# Nanobody variants against an Aspergillus peptidylprolyl isomerase

Target, Aspergillus peptidylprolyl isomerase: MGLERKVLSSGNGVDFPTSQDKVTVRYTLGLYDSSKADNNFMGDVIMASYGPPQTIPLEPGSNIRGFLEGVPQMSLGEHAILTFTPDMGLGEQGVYRRDGPLVTMNIPAHTNYVLDIELLAINDKKA

Starting nanobody (VHH) binder, numbered sequentially: QVQLQESGGGLVQAGGSLRLSCAASGNTSGIIVMGWYRQAPGKEREFVAAIFILGETKYADSVKGRFTISRDNAKNTVYLQMNSLKPEDTAVYYCASNGGDYWGQGTQVTVSS

Here is the predicted structure of the unmutated complex.
Amino acid sequence: MGLERKVLSSGNGVDFPTSQDKVTVRYTLGLYDSSKADNNFMGDVIMASYGPPQTIPLEPGSNIRGFLEGVPQMSLGEHAILTFTPDMGLGEQGVYRRDGPLVTMNIPAHTNYVLDIELLAINDKKA
Amino acid sequence: QVQLQESGGGLVQAGGSLRLSCAASGNTSGIIVMGWYRQAPGKEREFVAAIFILGETKYADSVKGRFTISRDNAKNTVYLQMNSLKPEDTAVYYCASNGGDYWGQGTQVTVSS
Repeated sequence: MGLERKVLSSGNGVDFPTSQDKVTVRYTLGLYDSSKADNNFMGDVIMASYGPPQTIPLEPGSNIRGFLEGVPQMSLGEHAILTFTPDMGLGEQGVYRRDGPLVTMNIPAHTNYVLDIELLAINDKKA
Repeated sequence: QVQLQESGGGLVQAGGSLRLSCAASGNTSGIIVMGWYRQAPGKEREFVAAIFILGETKYADSVKGRFTISRDNAKNTVYLQMNSLKPEDTAVYYCASNGGDYWGQGTQVTVSS
């Protein structure tokens, strides 16, 4: 069904990134798990920023659609949960995450994604 | 259907540097991770480095601190910067999507002592 945004902490309400910007974020991306309501429905973790914030461009085609369409809806300083359908993530076919030859996770074909994300900067403008 | 093309291999003296490139084309929408693997004569293919779509990186212990993987989203290209090269780094280097869904043809890196 697309993309839903749940605001955990409001940003400044005036500075929104565009497709021409890069953003600095702290994030965790995981599989949607209906049994995890106490953790914003975040199930198994696919990847995360793991400490230092990551600076990621927003140009079209550069990343998954959930990130590219969801982040421009956030204002500087916002912390939000983005929940989105597989077509906005890694596609509607299953994907294996691998760390080298070792399969570390099976990402099922029809599972939604949950992105816990904090918008810390737009280009050089910090929250 | 994804095509991967490596470039940048060659002959370099120990202590030197090389930068490998891997350009991806076709339908890249399902790619969560791009990576580099290598295979030396008589050895199994081994993992070198990976970069995930939201920026997370992983490295084999043997290259950590010497190699850096990076990504240019605008060019749909992944790079492997190889510094402080050793003869033991001599191998054919392969680019792979999602740990093996698609592979490039490989590029030879030869480090002479």

All structures and effects on binding described here were computed, not measured in an experiment.

## Round 1: G55Y

The first swap, G55Y, replaced a CDR2 glycine that only grazed target Y27 and Q54. The result was a predicted gain, and this design became the incumbent. The tyrosine packed against target I56 and P57, probably covering surface that glycine, with no side chain, had left unused.

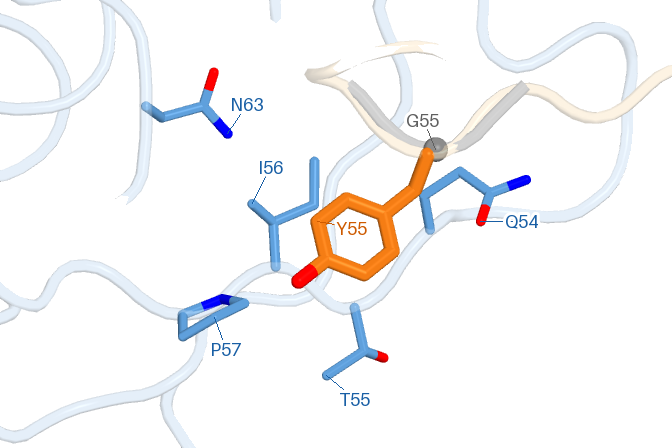
G55Y beside target Q54, I56 and P57, with the old side chain gray, the new one orange and target residues blue. Each close-up shows one of several predicted models, with close polar atoms joined by dashes; a bond that most other predictions lack is treated as absent in the text.

## Round 2: L54Y

L54Y changed a CDR2 leucine that packed among target Y27, L29, M47, I56 and F67 and hydrogen-bonded through its backbone to Y27. A large predicted loss left the incumbent in place. The variant could not be placed reliably on the target, so any explanation is tentative, but this hydrophobic pocket may have had no room or partner for a hydroxyl.

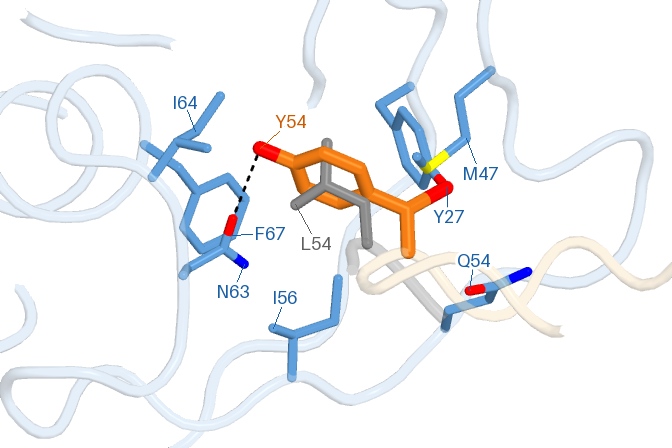
L54Y with target Y27, M47, I56 and F67.

## Round 3: L54I

L54I put an isomer in place of the same pocket-filling leucine. The predicted effect was strongly negative, and leucine stayed. Again no dependable binding geometry emerged. Isoleucine is similarly hydrophobic but branches next to the backbone, which suggests that shape mattered here.

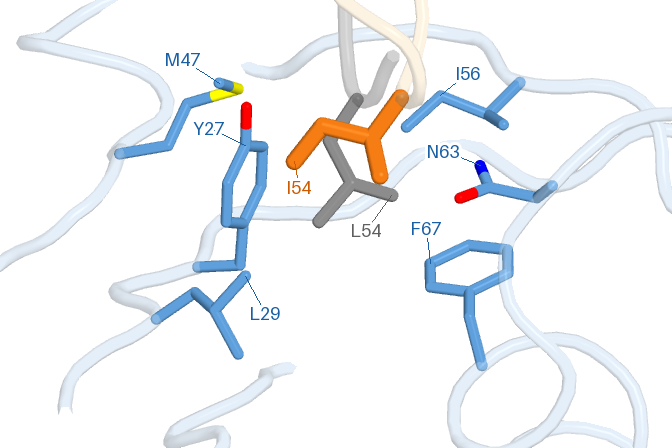
L54I with target Y27, L29, M47 and F67.

## Round 4: Y55Q

Y55Q removed the CDR2 ring that rested on target I56 and P57. It brought a predicted loss and was discarded. Glutamine only brushed target Q54 through P57, although binder N98 gained packing on target V95. A flexible amide was probably a poor substitute for the tyrosine's broad face.

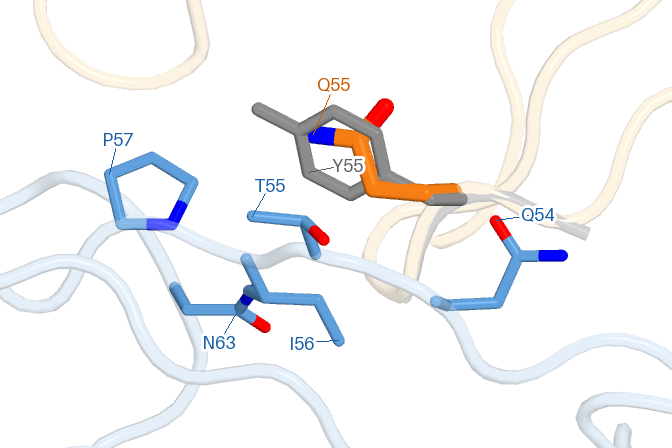
Y55Q alongside target Q54, T55, I56 and P57.

## Round 5: L54W and D101G

L54W altered the leucine in the pocket around target Y27 and F67, while D101G removed a CDR3 aspartate with no persistent target contact. Together they gave a large predicted loss, and neither was kept. The modelled complex was too uncertain to interpret. Tryptophan may have overfilled the pocket, but added loop flexibility from glycine could also have contributed.

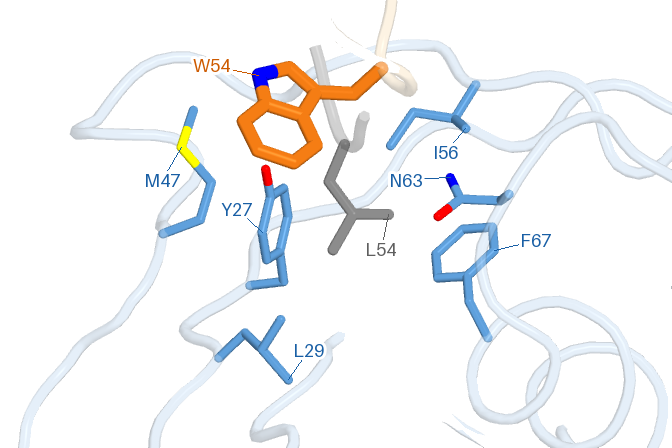
L54W with target Y27, M47, I56 and F67.

## Round 6: I32V, L54F and D101E

This round combined I32V in CDR1, where isoleucine packed on target L90 and M105, with L54F in the pocket and D101E at the CDR3 position lacking steady contact. Predicted binding was essentially unchanged, so the incumbent stood.

Valine kept the isoleucine's partners, and glutamate found none. Phenylalanine retained the pocket packing and reached target N63 and I64, but lost the backbone hydrogen bond to Y27. Binder R71 and N73 gained hydrogen bonds, while binder I53 and E56 lost contacts. The pocket apparently could hold a plain aromatic ring, with gains and losses perhaps cancelling.

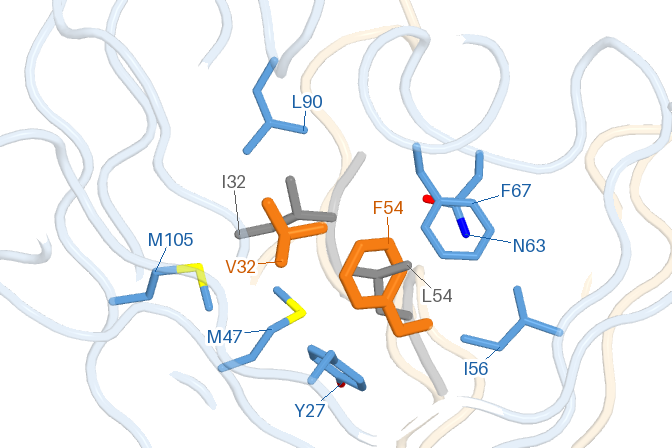
L54F and I32V with target Y27, F67, L90 and M105.

## Round 7: G30R and K58Y

G30R replaced a CDR1 glycine that skimmed target L90 and V95, and K58Y a CDR2 lysine that skimmed target L102. The predicted effect was positive, and both entered the incumbent. Arginine hydrogen-bonded to the backbone of target L90 and G94, whereas tyrosine remained marginal to L102. Arginine's long reach and hydrogen-bond donors suit exposed loop carbonyls, making it the likelier contributor, although neither swap was tested alone.

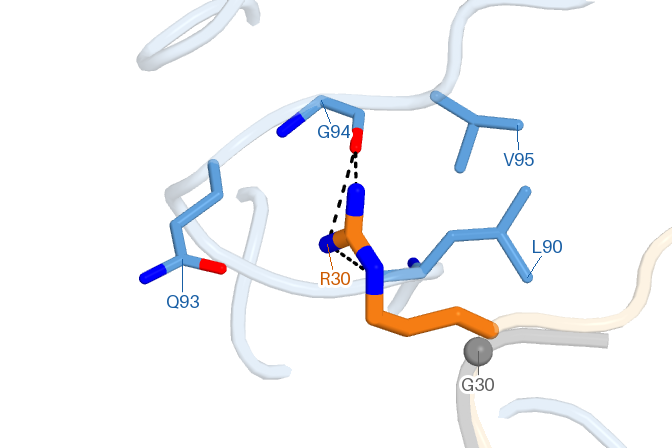
G30R near target L90, G94 and V95.

## Round 8: I32N and I53F

I32N changed the CDR1 residue packed on target M47, L90 and M105. It came with I53F in CDR2, where isoleucine packed on target M47 and N63 and made a backbone hydrogen bond to N63. The pair was rejected after a large predicted loss.

Asparagine retained only L90. Phenylalanine reached target L29, M47, I64, L90 and M105 but gave up N63, and binder R30 and N73 lost hydrogen bonds to the target backbone. Either a polar group on a hydrophobic patch or a bulky ring disturbing its neighbors could have been responsible.

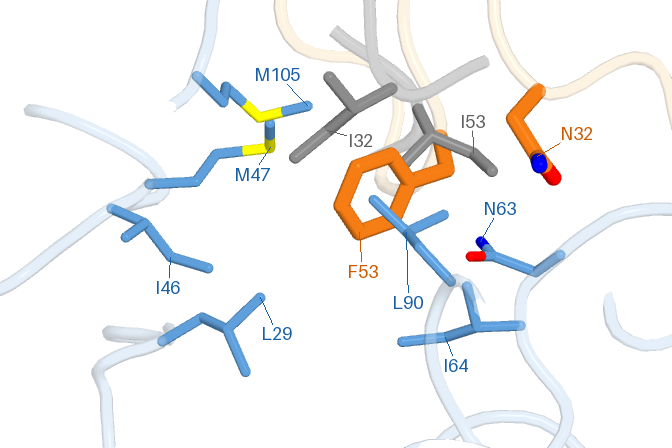
I53F and I32N with target M47, N63, L90 and M105.

## Round 9: N98D

N98D placed a negative charge at a CDR3 position in light contact with target V95 and R97. This produced a predicted loss, and asparagine was retained. The aspartate made no lasting contact, despite the nearby arginine. Binder I32 traded target M47 for V95, and binder R30 lost its bond to target G94, so the cost may have arisen partly in CDR1.

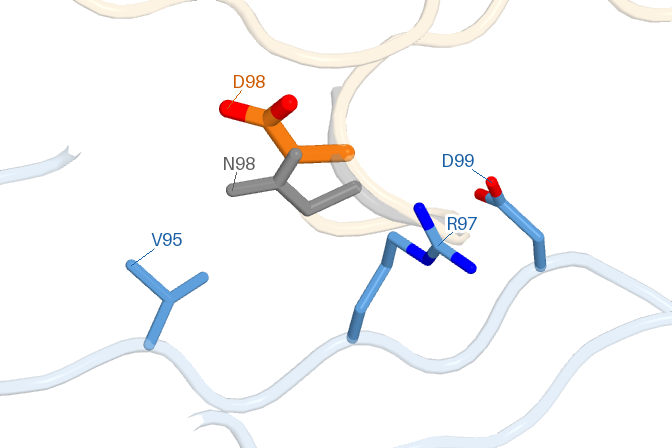
N98D near target V95, R97 and D99.

## Round 10: E56S

E56S shortened a CDR2 glutamate that packed on target A48. A predicted gain made this the new incumbent. Serine hydrogen-bonded to target Y27 and the backbone of A48. Binder F52 took over packing on target L102 from binder F47, and binder L54 lost contact with target L29. A short hydroxyl side chain probably fitted the polar groups at this strand better than a long, charged one.

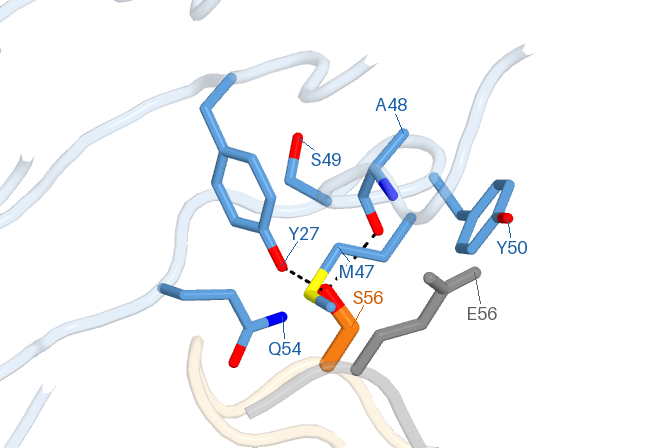
E56S beside target Y27, A48 and Y50.

## Round 11: S29R and N98D

S29R replaced a CDR1 serine that grazed target L90. It was paired with N98D, at an asparagine that now shared a backbone-to-backbone hydrogen bond with target R98. The predicted effect was negative, and both were dropped. The new arginine found no stable partner, the aspartate only brushed target R97, and binder I32 again exchanged target M47 for V95. The charges seemingly brought nothing to replace the lost hydrogen bond.

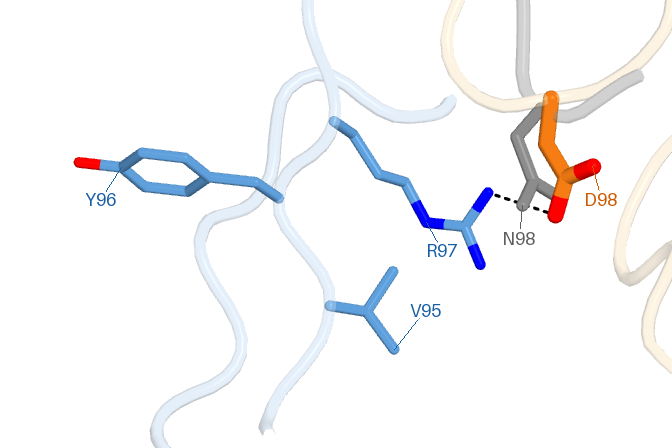
N98D with target V95, Y96 and R97.

## Round 12: S56M

S56M replaced the CDR2 serine that hydrogen-bonded to target Y27 and A48. The incumbent remained, as the swap gave a predicted loss. Methionine packed on target M47, A48 and Y50 but made neither hydrogen bond, suggesting that polar pairing was worth more here than added hydrophobic contact.

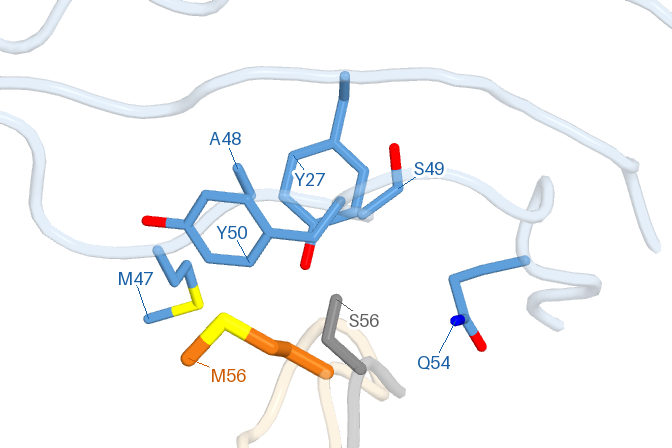
S56M with target Y27, M47, A48 and Y50.

## Round 13: G100E

G100E added a side chain to a CDR3 glycine with no consistent target contact. A predicted loss followed, and the swap was set aside. Glutamate lay at the edge of target D99, and binder D72 came close to target E59, so like-charge repulsion may have contributed. Binder F52 and Y58 also lost packing on target L102, although binder A50 gained it.

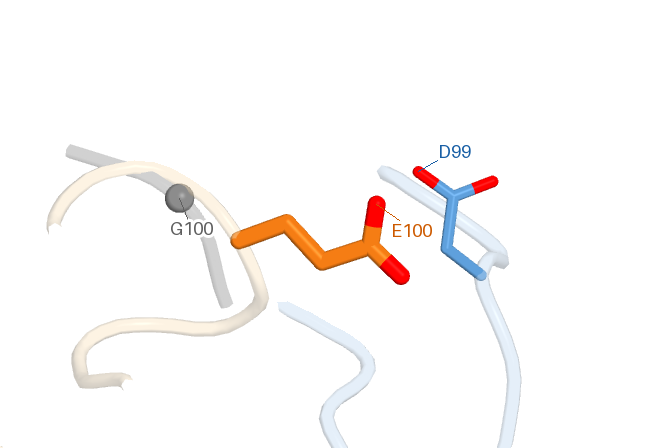
G100E near target D99.

## Round 14: Y55R and Y58F

Both swaps replaced CDR2 tyrosines: Y55R the one on target I56 and P57, and Y58F the one by then packed on target L102. The predicted effect was strongly negative, and both tyrosines stayed. Arginine hydrogen-bonded to the backbone of target T55 without reproducing the ring's packing, while phenylalanine moved to target V103. Lost packing at position 55 is a plausible cause, though the swaps were not separated.

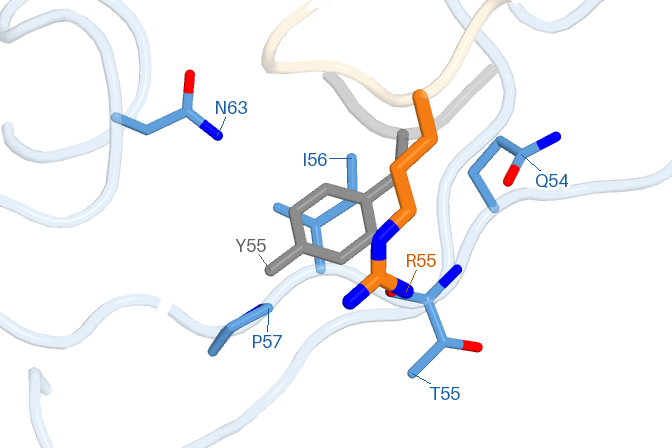
Y55R alongside target T55, I56 and P57.

## Round 15: N98D

N98D was tried alone on the current incumbent, whose CDR3 asparagine was linked through its backbone to target R98. The outcome was a predicted loss, and the swap was not adopted. Aspartate merely skimmed target Y96, and binder I32 lost target M47. In this loop context, the acid apparently could not pair with either nearby target arginine.

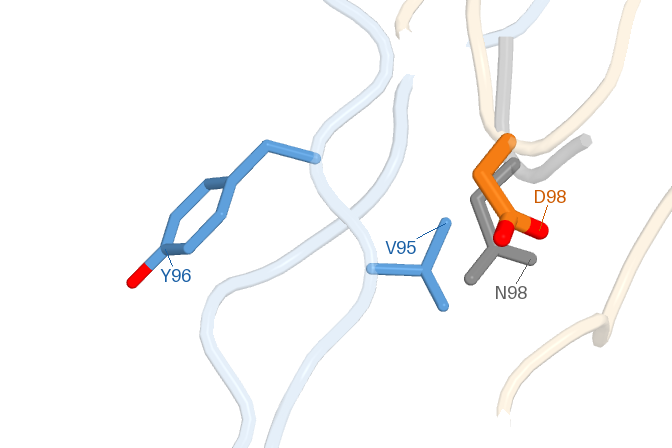
N98D beside target V95 and Y96.

## Round 16: S29R, N98D and G99Y

S29R, at the serine near target L90, was combined with N98D and G99Y, at CDR3 residues that both made backbone hydrogen bonds with target R98. The set gave a predicted loss and was not carried forward. Tyrosine packed on target R97, V103 and M105, but arginine had no steady partner and aspartate only grazed R97. The new packing probably failed to offset the lost backbone pairing.

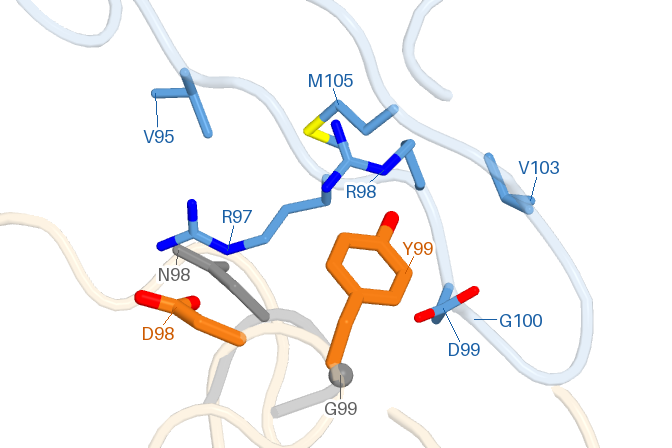
G99Y and N98D with target R97, R98, V103 and M105.

## Round 17: Y55F

Y55F removed just the hydroxyl from the CDR2 tyrosine on target I56 and P57. The predicted loss was large, and tyrosine was kept. Phenylalanine still packed on P57 but no longer on I56. The hydroxyl may have helped position the ring, but no hydrogen bond had been identified for it, and the contacts do not explain the size of the effect.

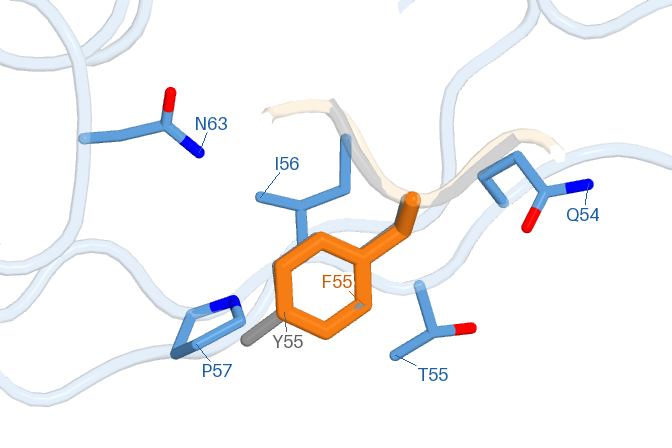
Y55F alongside target I56 and P57.

## Round 18: N98D, G99Y and G100E

This round changed adjacent CDR3 residues together: N98D and G99Y, where the backbone paired with target R98, and G100E, where glycine had no steady contact. The predicted effect was positive, and all three joined the incumbent.

The binder shifted on the target. Aspartate now formed a salt bridge with target R97 and a hydrogen bond to T104, tyrosine packed on target V95, and glutamate lightly touched target R98. Binder R30 gained a backbone hydrogen bond to target R97, and binder V33 and Y37 packed on target L102 and P101, respectively, while binder F47 and F52 lost contacts with that loop. Since N98D and G100E had each given a predicted loss alone, the benefit probably depended on the combination and its altered pose.

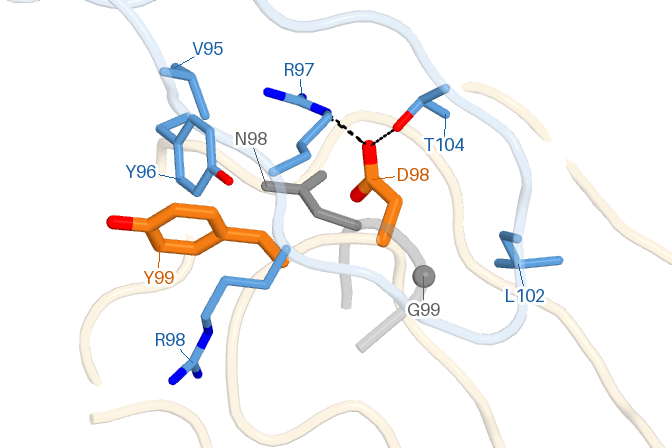
N98D and G99Y with target V95, R97, R98 and T104.

## Round 19: Y55H and D98E

Y55H changed the CDR2 ring on target I56 and P57, and D98E lengthened the CDR3 acid bonded to target R97 and T104. A large predicted loss meant that neither was retained. Histidine packed only on I56, and glutamate lost both the salt bridge and the hydrogen bond. Binder R30 and Y102 also lost contacts along the target loop. The smaller ring and the longer acid may both have fitted poorly, but their shares are unknown.

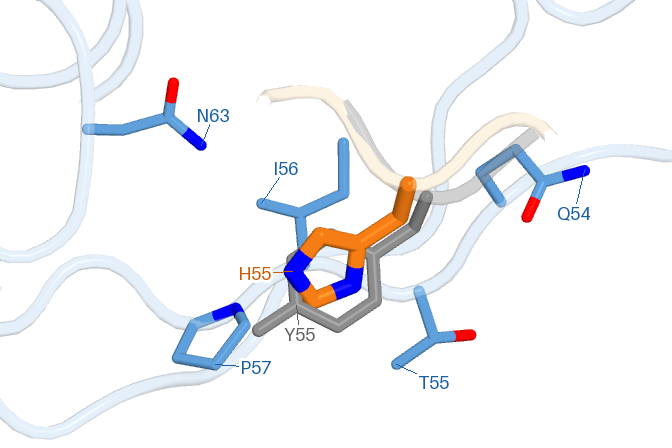
Y55H alongside target I56 and P57.

## What the predictions favor against this target

The best design came from round 18. It carried G30R, G55Y, E56S, K58Y, N98D, G99Y and G100E, with a confidently modelled interface and a large predicted gain over the start.

Final sequence: QVQLQESGGGLVQAGGSLRLSCAASGNTSRIIVMGWYRQAPGKEREFVAAIFILYSTYYADSVKGRFTISRDNAKNTVYLQMNSLKPEDTAVYYCASDYEDYWGQGTQVTVSS

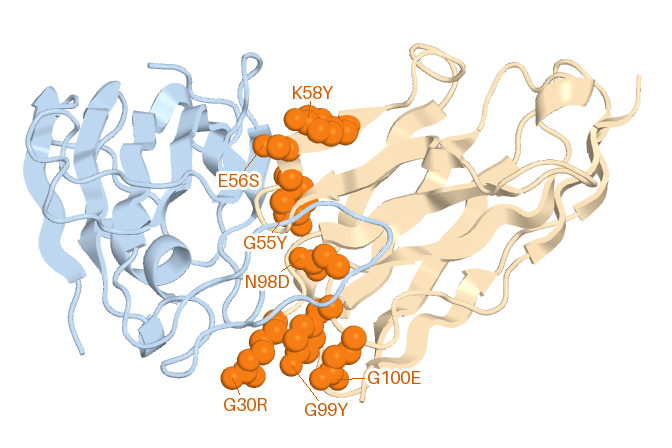
The whole final complex, with the target pale blue, the binder pale orange and side chains that differ from the start as orange spheres.

In CDR2, the predictions favor leucine at binder position 54, seated among target Y27, M47, I56 and F67. Phenylalanine was tolerated alongside other swaps. Position 55 favored tyrosine, spanning target I56 and P57, over every alternative tried. Position 56 favored a small hydroxyl group that could bond to target Y27 and A48. Nearby, binder I32 and I53 covered target M47, and designs that kept aliphatic side chains at both fared better than the one that did not.

Against the target loop from V95 to T104, the predictions favor binder D98, Y99 and E100 as a set, with the short acid reaching target R97 and T104. Binder V33, Y37, F47, A96, Y102 and W103 enclosed target P101 and L102. Binder R30 and Y58 were favored as a pair, ending on target V95 and Y50, respectively.

The predictions argue against tyrosine, isoleucine and probably tryptophan at binder position 54, even conservative replacement of Y55, long side chains at 56, and acids added singly at 98 or 100.